The target was immunity protein 26 of a polymorphic toxin system, from Flavobacterium.

Target sequence: MNFEVLDIRRVDTTGNFKLNEDYILSYDHSDGWSERLLSLGIYIDLIFECKINIRFYTRNRDQFEKQFECEIPSEIKNIISEIVNLDLLTLKYHYADIFMEDMSSQHYVINHSGKSHNIGIGTLLKSPQPENPSEKLFFTLIELFEKWREKIYQECSR

Starting minibinder: MTKEEKEDIKESKKVLKAALLIQLDLRFKIRDSDYSEEIKQEANADLDEIADTVAELYAQVKQEGPGHLPKVRAFLAAVKAYAARYN

Folding the sequences together gives this model.
């Protein structure tokens, strides 16, 4: 399977990502200094079909890129369905406790009401505490995506 | 700056990253566990203290540069020992 990420998500003139109107959510993990995973993109459309782009190293330091479709974990699907009914403006543009060099980061883009909401995740020192209902769902979603990313990596690097 | 001093700084940051990742992994393990709420609260307070120490040591390495590697390694060893309680 081959797809172009630029057909799904582009940087607009203000430096923010705009997600194609046929998609509800994009997740992008950029790894820091790693001998394992380089990057992972997860792109979920309005009918909950999921496209994945992963780049990783083997033990021999060869780079591989794979693209495929997969099933969305039901817990993630349920939270995405709920979060689009909430006020996403109460989410911050960025969540980070500290800057540490070579740490991984994640970026979420969520389409809602004709607008692409961009949320970046930097280095967190502890589990973030939600201050509103949107954060409660979104912080749960972050944790589920982290578990899903590791599962995807383990399956692809087997 | 000497080669040894540069390596001290580089390794110090790497060790602190490892300590932070251990702390975060343990935090998720405890949250998903069958431990009592009292134990979870005590563990989370301990993990918050570890996280604060990571931040303090990282700032110290950035501001002061080399010389902190032995202390940072001792801290990682303590974090590993703490995490062993929950295997």
């Amino acid at each position: 399977m081959n797809f172009e990420v630029l057909d799904i998500r582009r940087v607009d003139t203000t430096g923010n990502f705009k997600l194609n109107e046929d998609y509800i959510l994009s997740y992008d993990h950029s790894d820091g200094w790693s001998e394992r995973l380089l990057s992972l993109g997860i792109y979920i459309d309005l009918i909950f079909e999921c496209k994945i782009n992963i780049r990783f190293y083997t033990r021999n330091r060869d780079q591989f890129e794979k693209q495929f479709e997969c099933e969305i974990p039901s817990e993630i699907k349920n939270i995405i369905s709920e979060i689009v009914n909430l006020d996403l403006l109460t989410l911050k543009y960025h969540y980070a406790d500290i800057f540490m060099e070579d740490m991984s980061s994640q970026h979420y883009v969520i389409n809602h009401s004709g607008k692409s909401h961009n949320i970046g995740i930097g280095t967190l020192l502890k589990s973030p505490q939600p201050e509103n209902p949107s954060e409660k769902l979104f912080f749960t979603l972050i944790e589920l995506f982290e578990k899903w990313r590791e599962k995807i990596y383990q399956e692809c690097s087997r | 700056m000497t080669k040894e001093e540069k390596e001290d700084i580089k390794e110090s940051k790497k060790v602190l990253k490892a300590a932070l990742l251990i702390q975060l992994d343990l935090r998720f393990k405890i949250r998903d566990s069958d431990y009592s709420e009292e134990i979870k609260q005590e563990a989370n307070a301990d993990l918050d203290e570890i996280a604060d120490t990571v931040a303090e040591l990282y700032a110290q390495v950035k501001q002061e540069g080399p010389g902190h590697l032995p202390k940072v390694r001792a801290f990682l060893a303590a974090v590993k020992a703490y995490a062993a309680r929950y295997n």

All structures and outcomes described here were computed predictions, with no measurement of affinity behind them.

Design 1, p.Leu24Asp + p.Arg27Ala + p.Phe28Tyr on helix 1, ranked lower than the starting binder, which served as the reference. Binder Leu24 had grazed target Leu124, Leu125 and Lys126, while Arg27 had rested on target Lys126 and Phe28 on target Glu143. The variant could not be placed reliably. A carboxylate beside leucines and the loss of the long arginine side chain were both plausible costs.

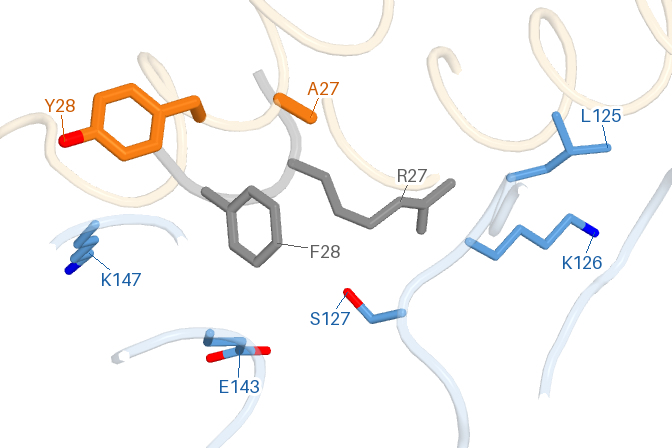
Substitutions p.Phe28Tyr and p.Arg27Ala, with old side chains in gray, new ones in orange, and target Leu125, Lys126, Ser127, Glu143 and Lys147 in blue. Each close-up shows one of several predicted models, with close polar atoms joined by dashes; the text goes by what most predictions agree on, which may be fewer bonds.

Design 2 carried p.Lys13Leu + p.Leu20His on helix 1 and ranked lower. In the reference, binder Lys13 formed a salt bridge with target Glu101, and binder Leu20 lay against target Leu125. Leucine cannot pair with an acid, and histidine is a more polar partner for a hydrophobic surface, but without a dependable pose neither explanation could be checked.

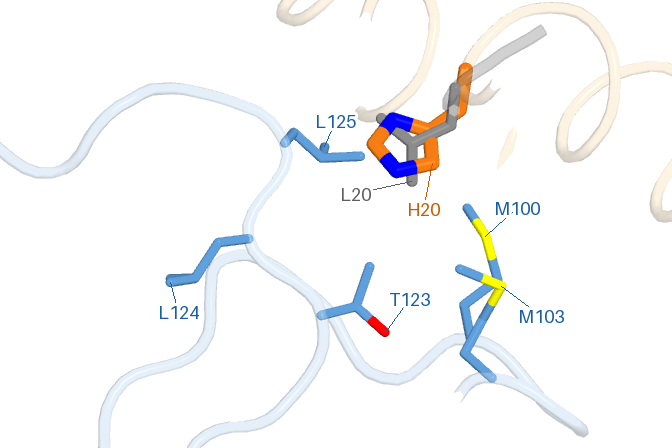
Substitution p.Leu20His with target Met100, Met103 and Thr123 to Leu125.

With p.Leu20Lys alone, design 3 ranked about level with the reference and was not kept. The binder sat differently, with Lys20 against target Leu46 instead of Leu125. The tie therefore did not show that the original site tolerated a charge.

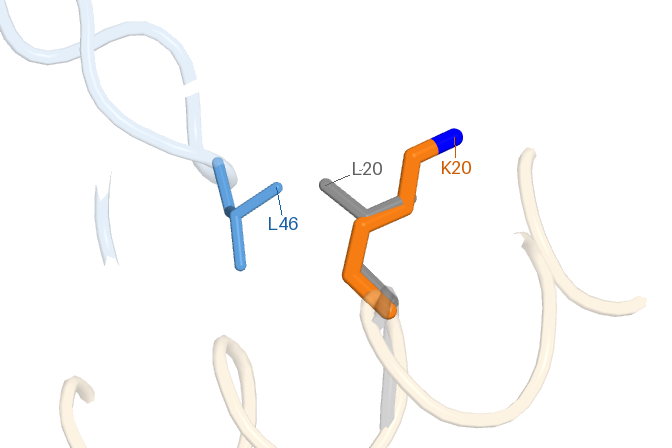
Substitution p.Leu20Lys with target Leu46, the old binder overlaid on the new pose.

Design 4, p.Gln23Ala + p.Tyr58Phe, ranked lower. Binder Gln23 on helix 1 had hydrogen-bonded to the backbone of target Leu125. Binder Tyr58 on helix 2 had covered target Ile98 and Met100 and bonded to the Glu101 backbone. Both substitutions removed hydrogen-bonding groups, which may be why no convincing complex emerged.

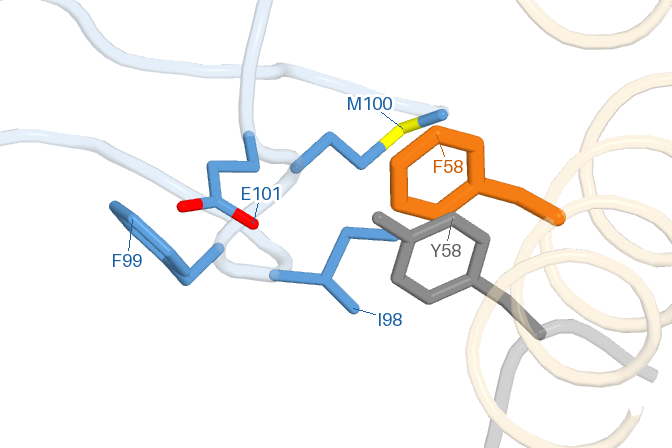
Substitution p.Tyr58Phe with target Ile98, Phe99, Met100 and Glu101.

The helix 2 pair p.Ala51Met + p.Val54Met gave design 5, which ranked lower. Both original side chains had met target Leu125, the valine only lightly. Long methionines may have crowded that leucine, although the new pose was too uncertain to show it.

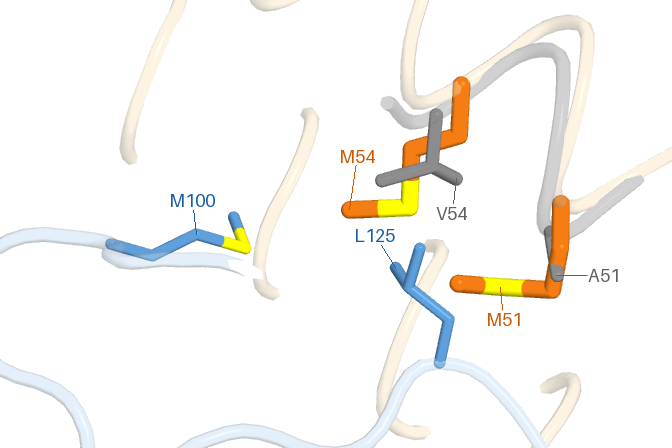
Substitutions p.Ala51Met and p.Val54Met overlaid on the earlier pose, with target Met100 and Leu125.

Design 6, p.Leu20Val + p.Phe28Ile, ranked far higher and became the reference. Binder Val20 contacted target Met100 as well as Leu125, and Ile28 just brushed target Glu146, where the phenylalanine had leaned on Glu143. Elsewhere in the binder, Arg27 gained a hydrogen bond to the target Leu125 backbone, Arg31 gained a salt bridge with target Glu146, and Tyr58 switched its backbone bond from target Glu101 to Phe99. Binder Lys13 lost its salt bridge. Smaller branched side chains perhaps let helix 1 settle more closely, but the gain could not be assigned to either one.

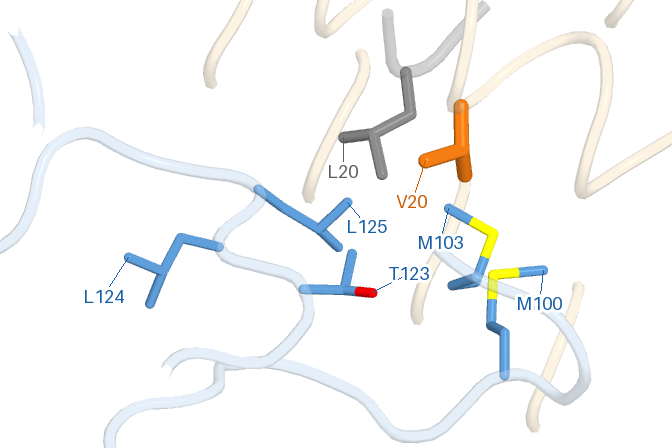
Substitution p.Leu20Val with target Met100, Met103 and Thr123 to Leu125.

Design 7 introduced p.Leu21Lys on helix 1 and ranked about the same, leaving the reference unchanged. The leucine had skimmed target Met103, whereas the lysine lay against target Trp33. Binder Tyr58 lost its bond to the target Phe99 backbone, so a gain and a loss may have cancelled.

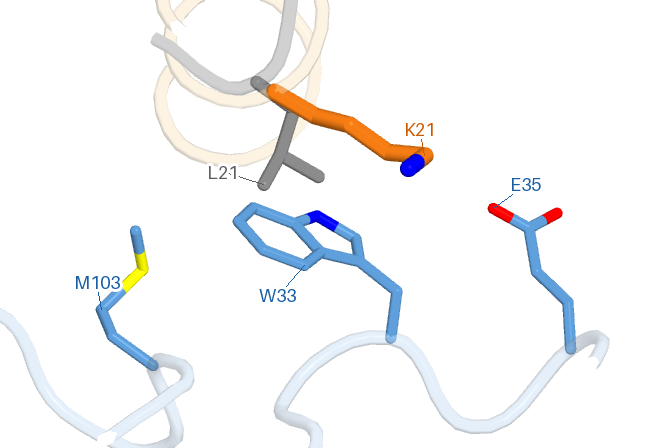
Substitution p.Leu21Lys with target Trp33, Glu35 and Met103.

Combining p.Lys13Leu + p.Asp48Gln + p.Tyr58Arg, design 8 ranked far lower. The pose changed. Binder Leu13 contacted target Met100 and Met103, where the lysine had only grazed Met100, and position 48 on helix 2 left target Lys126 to hydrogen-bond with target Arg59. Binder Arg58 scarcely reached target Trp33 and Met103. Replacing the aromatic ring over target Ile98 and Met100 with a charged group probably contributed to the displacement.

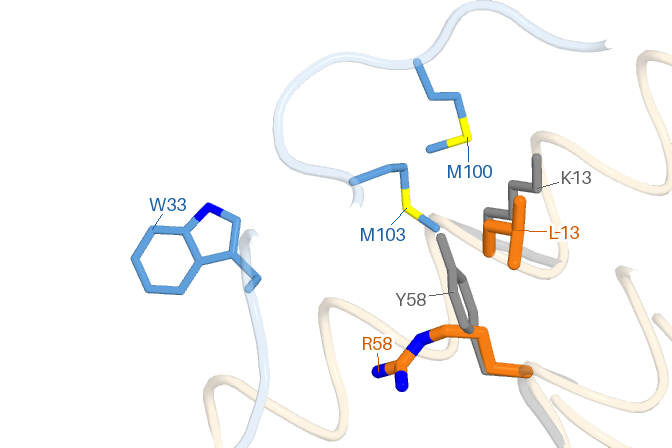
Substitutions p.Tyr58Arg and p.Lys13Leu with target Trp33, Met100 and Met103, the old binder overlaid on the new pose.

Design 9, p.Gln23Asp + p.Arg27Gly + p.Val54Glu, ranked lower. Binder Gln23 and Arg27 had both bonded to the target Leu125 backbone, and neither replacement held a steady contact. Binder Glu54 only brushed that leucine, against which the valine had packed. Aspartate and glycine lack side-chain donors and glutamate suits hydrophobic packing poorly, so all three may have loosened the hold on this loop.

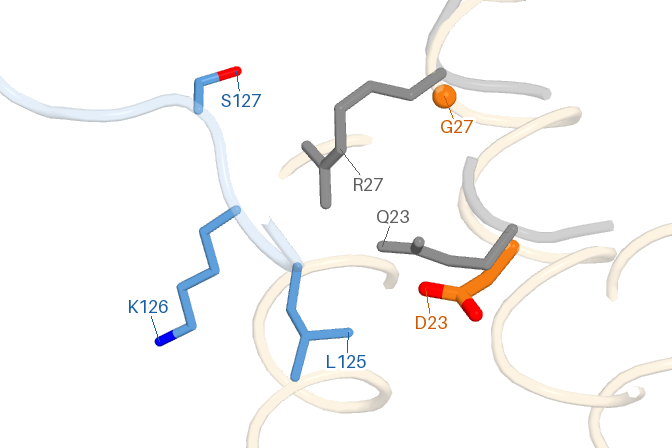
Substitutions p.Arg27Gly and p.Gln23Asp with target Leu125, Lys126 and Ser127.

Design 10 placed p.Asp48Glu + p.Asp52Asn + p.Tyr58Leu on helix 2 and ranked far lower. Both aspartates had engaged target Lys126, Asp52 through a salt bridge that neutral asparagine cannot form. In the altered pose neither replacement kept a contact, and binder Leu58 lay on target Ile47. Losing a charge pair and the aromatic ring together plausibly unseated the helix.

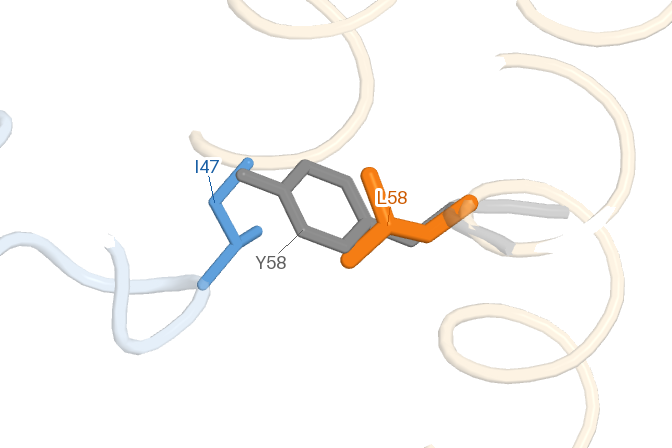
Substitution p.Tyr58Leu with target Ile47, the old binder overlaid on the new pose.

With p.Val20Ile + p.Gln23Met + p.Arg27Lys, design 11 ranked lower. Binder Ile20 added contact with target Met103, and Lys27 kept the bond to the target Leu125 backbone. Binder Lys17 reached target Met100 and moved its backbone bond from target Asp102 to Glu101. Binder Met23, however, lost touch with the target, suggesting that extra packing did not make up for the glutamine's hydrogen bond.

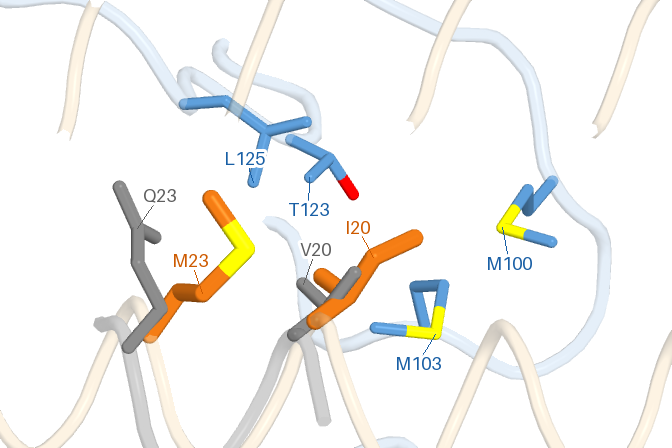
Substitutions p.Val20Ile and p.Gln23Met with target Met100, Met103, Thr123 and Leu125.

Design 12, p.Lys17Phe + p.Arg27Phe + p.Asp48Tyr, ranked far lower. On helix 1, Lys17 and Arg27 had bonded to the target backbone at Asp102 and Leu125, respectively, while binder Asp48 had adjoined target Lys126. No reliable pose remained. Bulky rings were probably poor stand-ins for charged side chains along these loops, since phenylalanine offers no side-chain hydrogen bond.

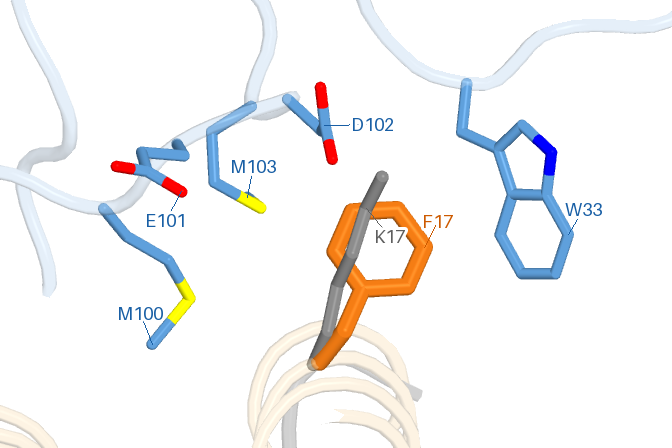
Substitution p.Lys17Phe with target Trp33 and Met100 to Met103.

Design 13 combined p.Val20Met + p.Arg27Lys + p.Pro70Glu and ranked far lower. Binder Met20 extended its packing to target Met103 and Thr123, but Lys27 rested on target Lys126 without the Leu125 backbone bond, and Tyr58 lost its bond to target Phe99. Binder position 70, on helix 3, made no steady contact before or after. Because Lys27 had kept its bond in design 11, the longer methionine may have disturbed the fit.

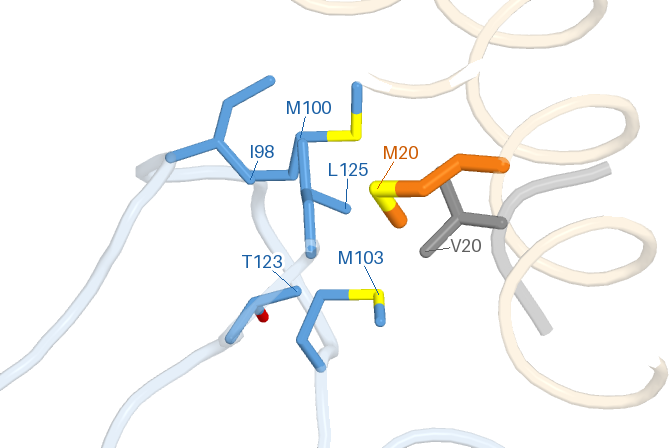
Substitution p.Val20Met with target Ile98, Met100, Met103, Thr123 and Leu125.

Design 14, p.Glu4Lys + p.Asp25Arg + p.Tyr58Trp, ranked higher and replaced the reference. Positions 4 and 25 on helix 1 had no steady target contact in either form. Binder Trp58 preserved the packing on target Ile98 and Met100 and the Phe99 backbone bond. Binder Ile28 settled onto target Glu146, Arg31 gained a bond to the target Glu143 backbone, and Lys17 shifted its bond from target Asp102 to Glu101. The larger ring may have covered the hydrophobic patch better, but its effect was not separated from the added positive charge.

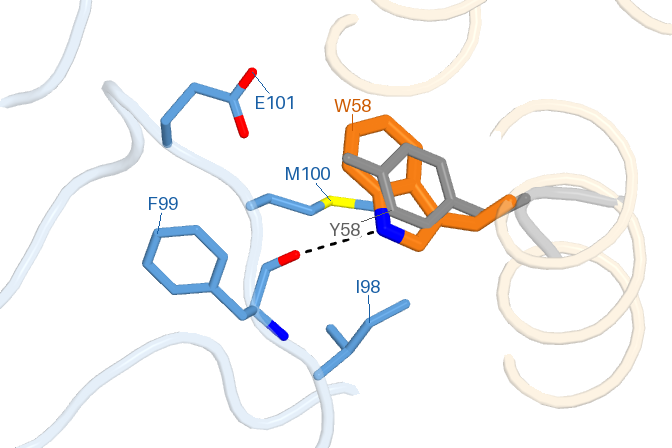
Substitution p.Tyr58Trp with target Ile98, Phe99, Met100 and Glu101.

The helix 1 pair p.Arg27Tyr + p.Asp32Ile gave design 15, which ranked far lower. Binder Tyr27 only grazed target Leu125 and Lys126, without the arginine's backbone bond, while Ile32 contacted target Lys147 as the aspartate had. Binder Lys17 gained packing on target Met100, but Arg31 lost its bond to the target Glu143 backbone. The missing hydrogen bonds and the removal of an acid beside a lysine were likely costs.

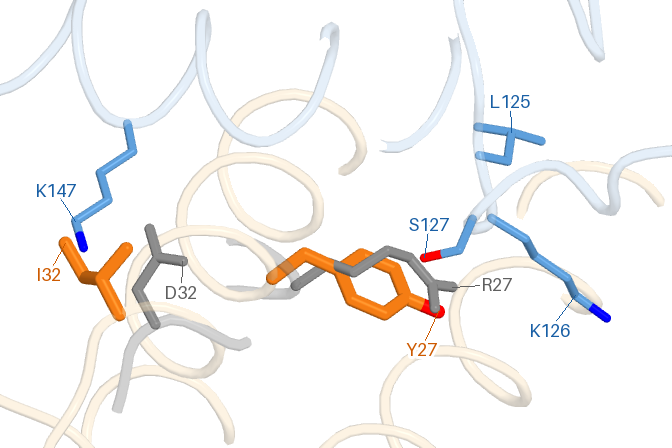
Substitutions p.Arg27Tyr and p.Asp32Ile with target Leu125, Lys126, Ser127 and Lys147.

Design 16 applied p.Leu21Lys to the current reference, ranked higher and was kept. The leucine had made no steady contact here, whereas the lysine lay against target Met103, presumably through its long aliphatic stem. In design 7 the same substitution had met target Trp33 and changed the ranking little, so its value appeared to depend on the rest of the binder.

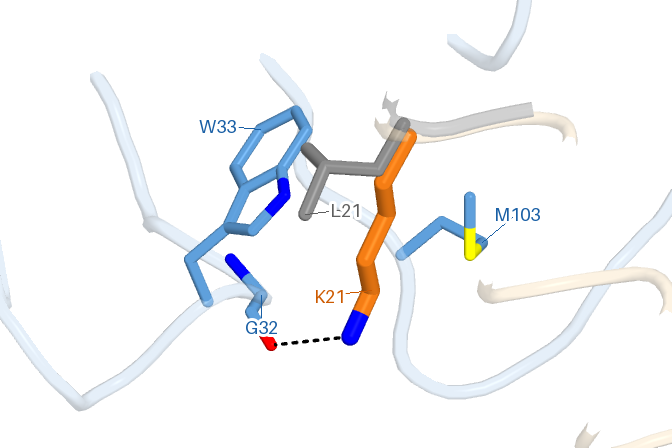
Substitution p.Leu21Lys with target Gly32, Trp33 and Met103.

Design 16 was the best overall, ranking far higher than the start with a confidently predicted interface. It carried p.Glu4Lys + p.Leu20Val + p.Leu21Lys + p.Asp25Arg + p.Phe28Ile + p.Tyr58Trp.

Final sequence: MTKKEKEDIKESKKVLKAAVKIQLRLRIKIRDSDYSEEIKQEANADLDEIADTVAELWAQVKQEGPGHLPKVRAFLAAVKAYAARYN

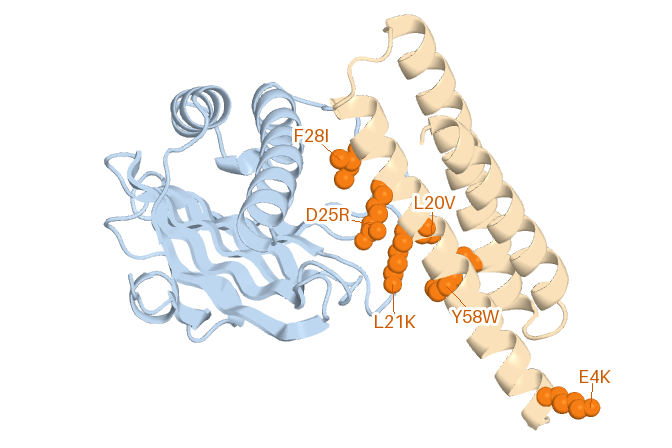
The final complex, with the target pale blue, the binder pale orange and side chains that differ from the start as orange spheres.

The predictions favored hydrophobic cover for the target loops at Ile98 to Met103 and around Leu125. In the binder, this meant a compact branched residue at 20, small nonpolar residues at 51 and 54, and a large aromatic able to donate a hydrogen bond at 58. Around these, they favored binder Lys17, Gln23 and Arg27 as donors to the target backbone, with Lys21 against target Met103 in the final background. Complementary charges completed the modelled interface: binder Asp48 and Asp52 at target Lys126, binder Arg31 at target Glu143 and Glu146, and binder Asp32 at target Lys147. Binder Ile28 packed alongside, while Arg25 lay near target Arg36, a possible source of repulsion.

Designs ranked lower when they removed the donor at binder position 23, put aromatics at 17 or 27, placed methionine at 20, 51 or 54, or gave up the ring at 58. These substitutions all came in combinations, so they marked what the predictions disfavored without establishing the cost of each.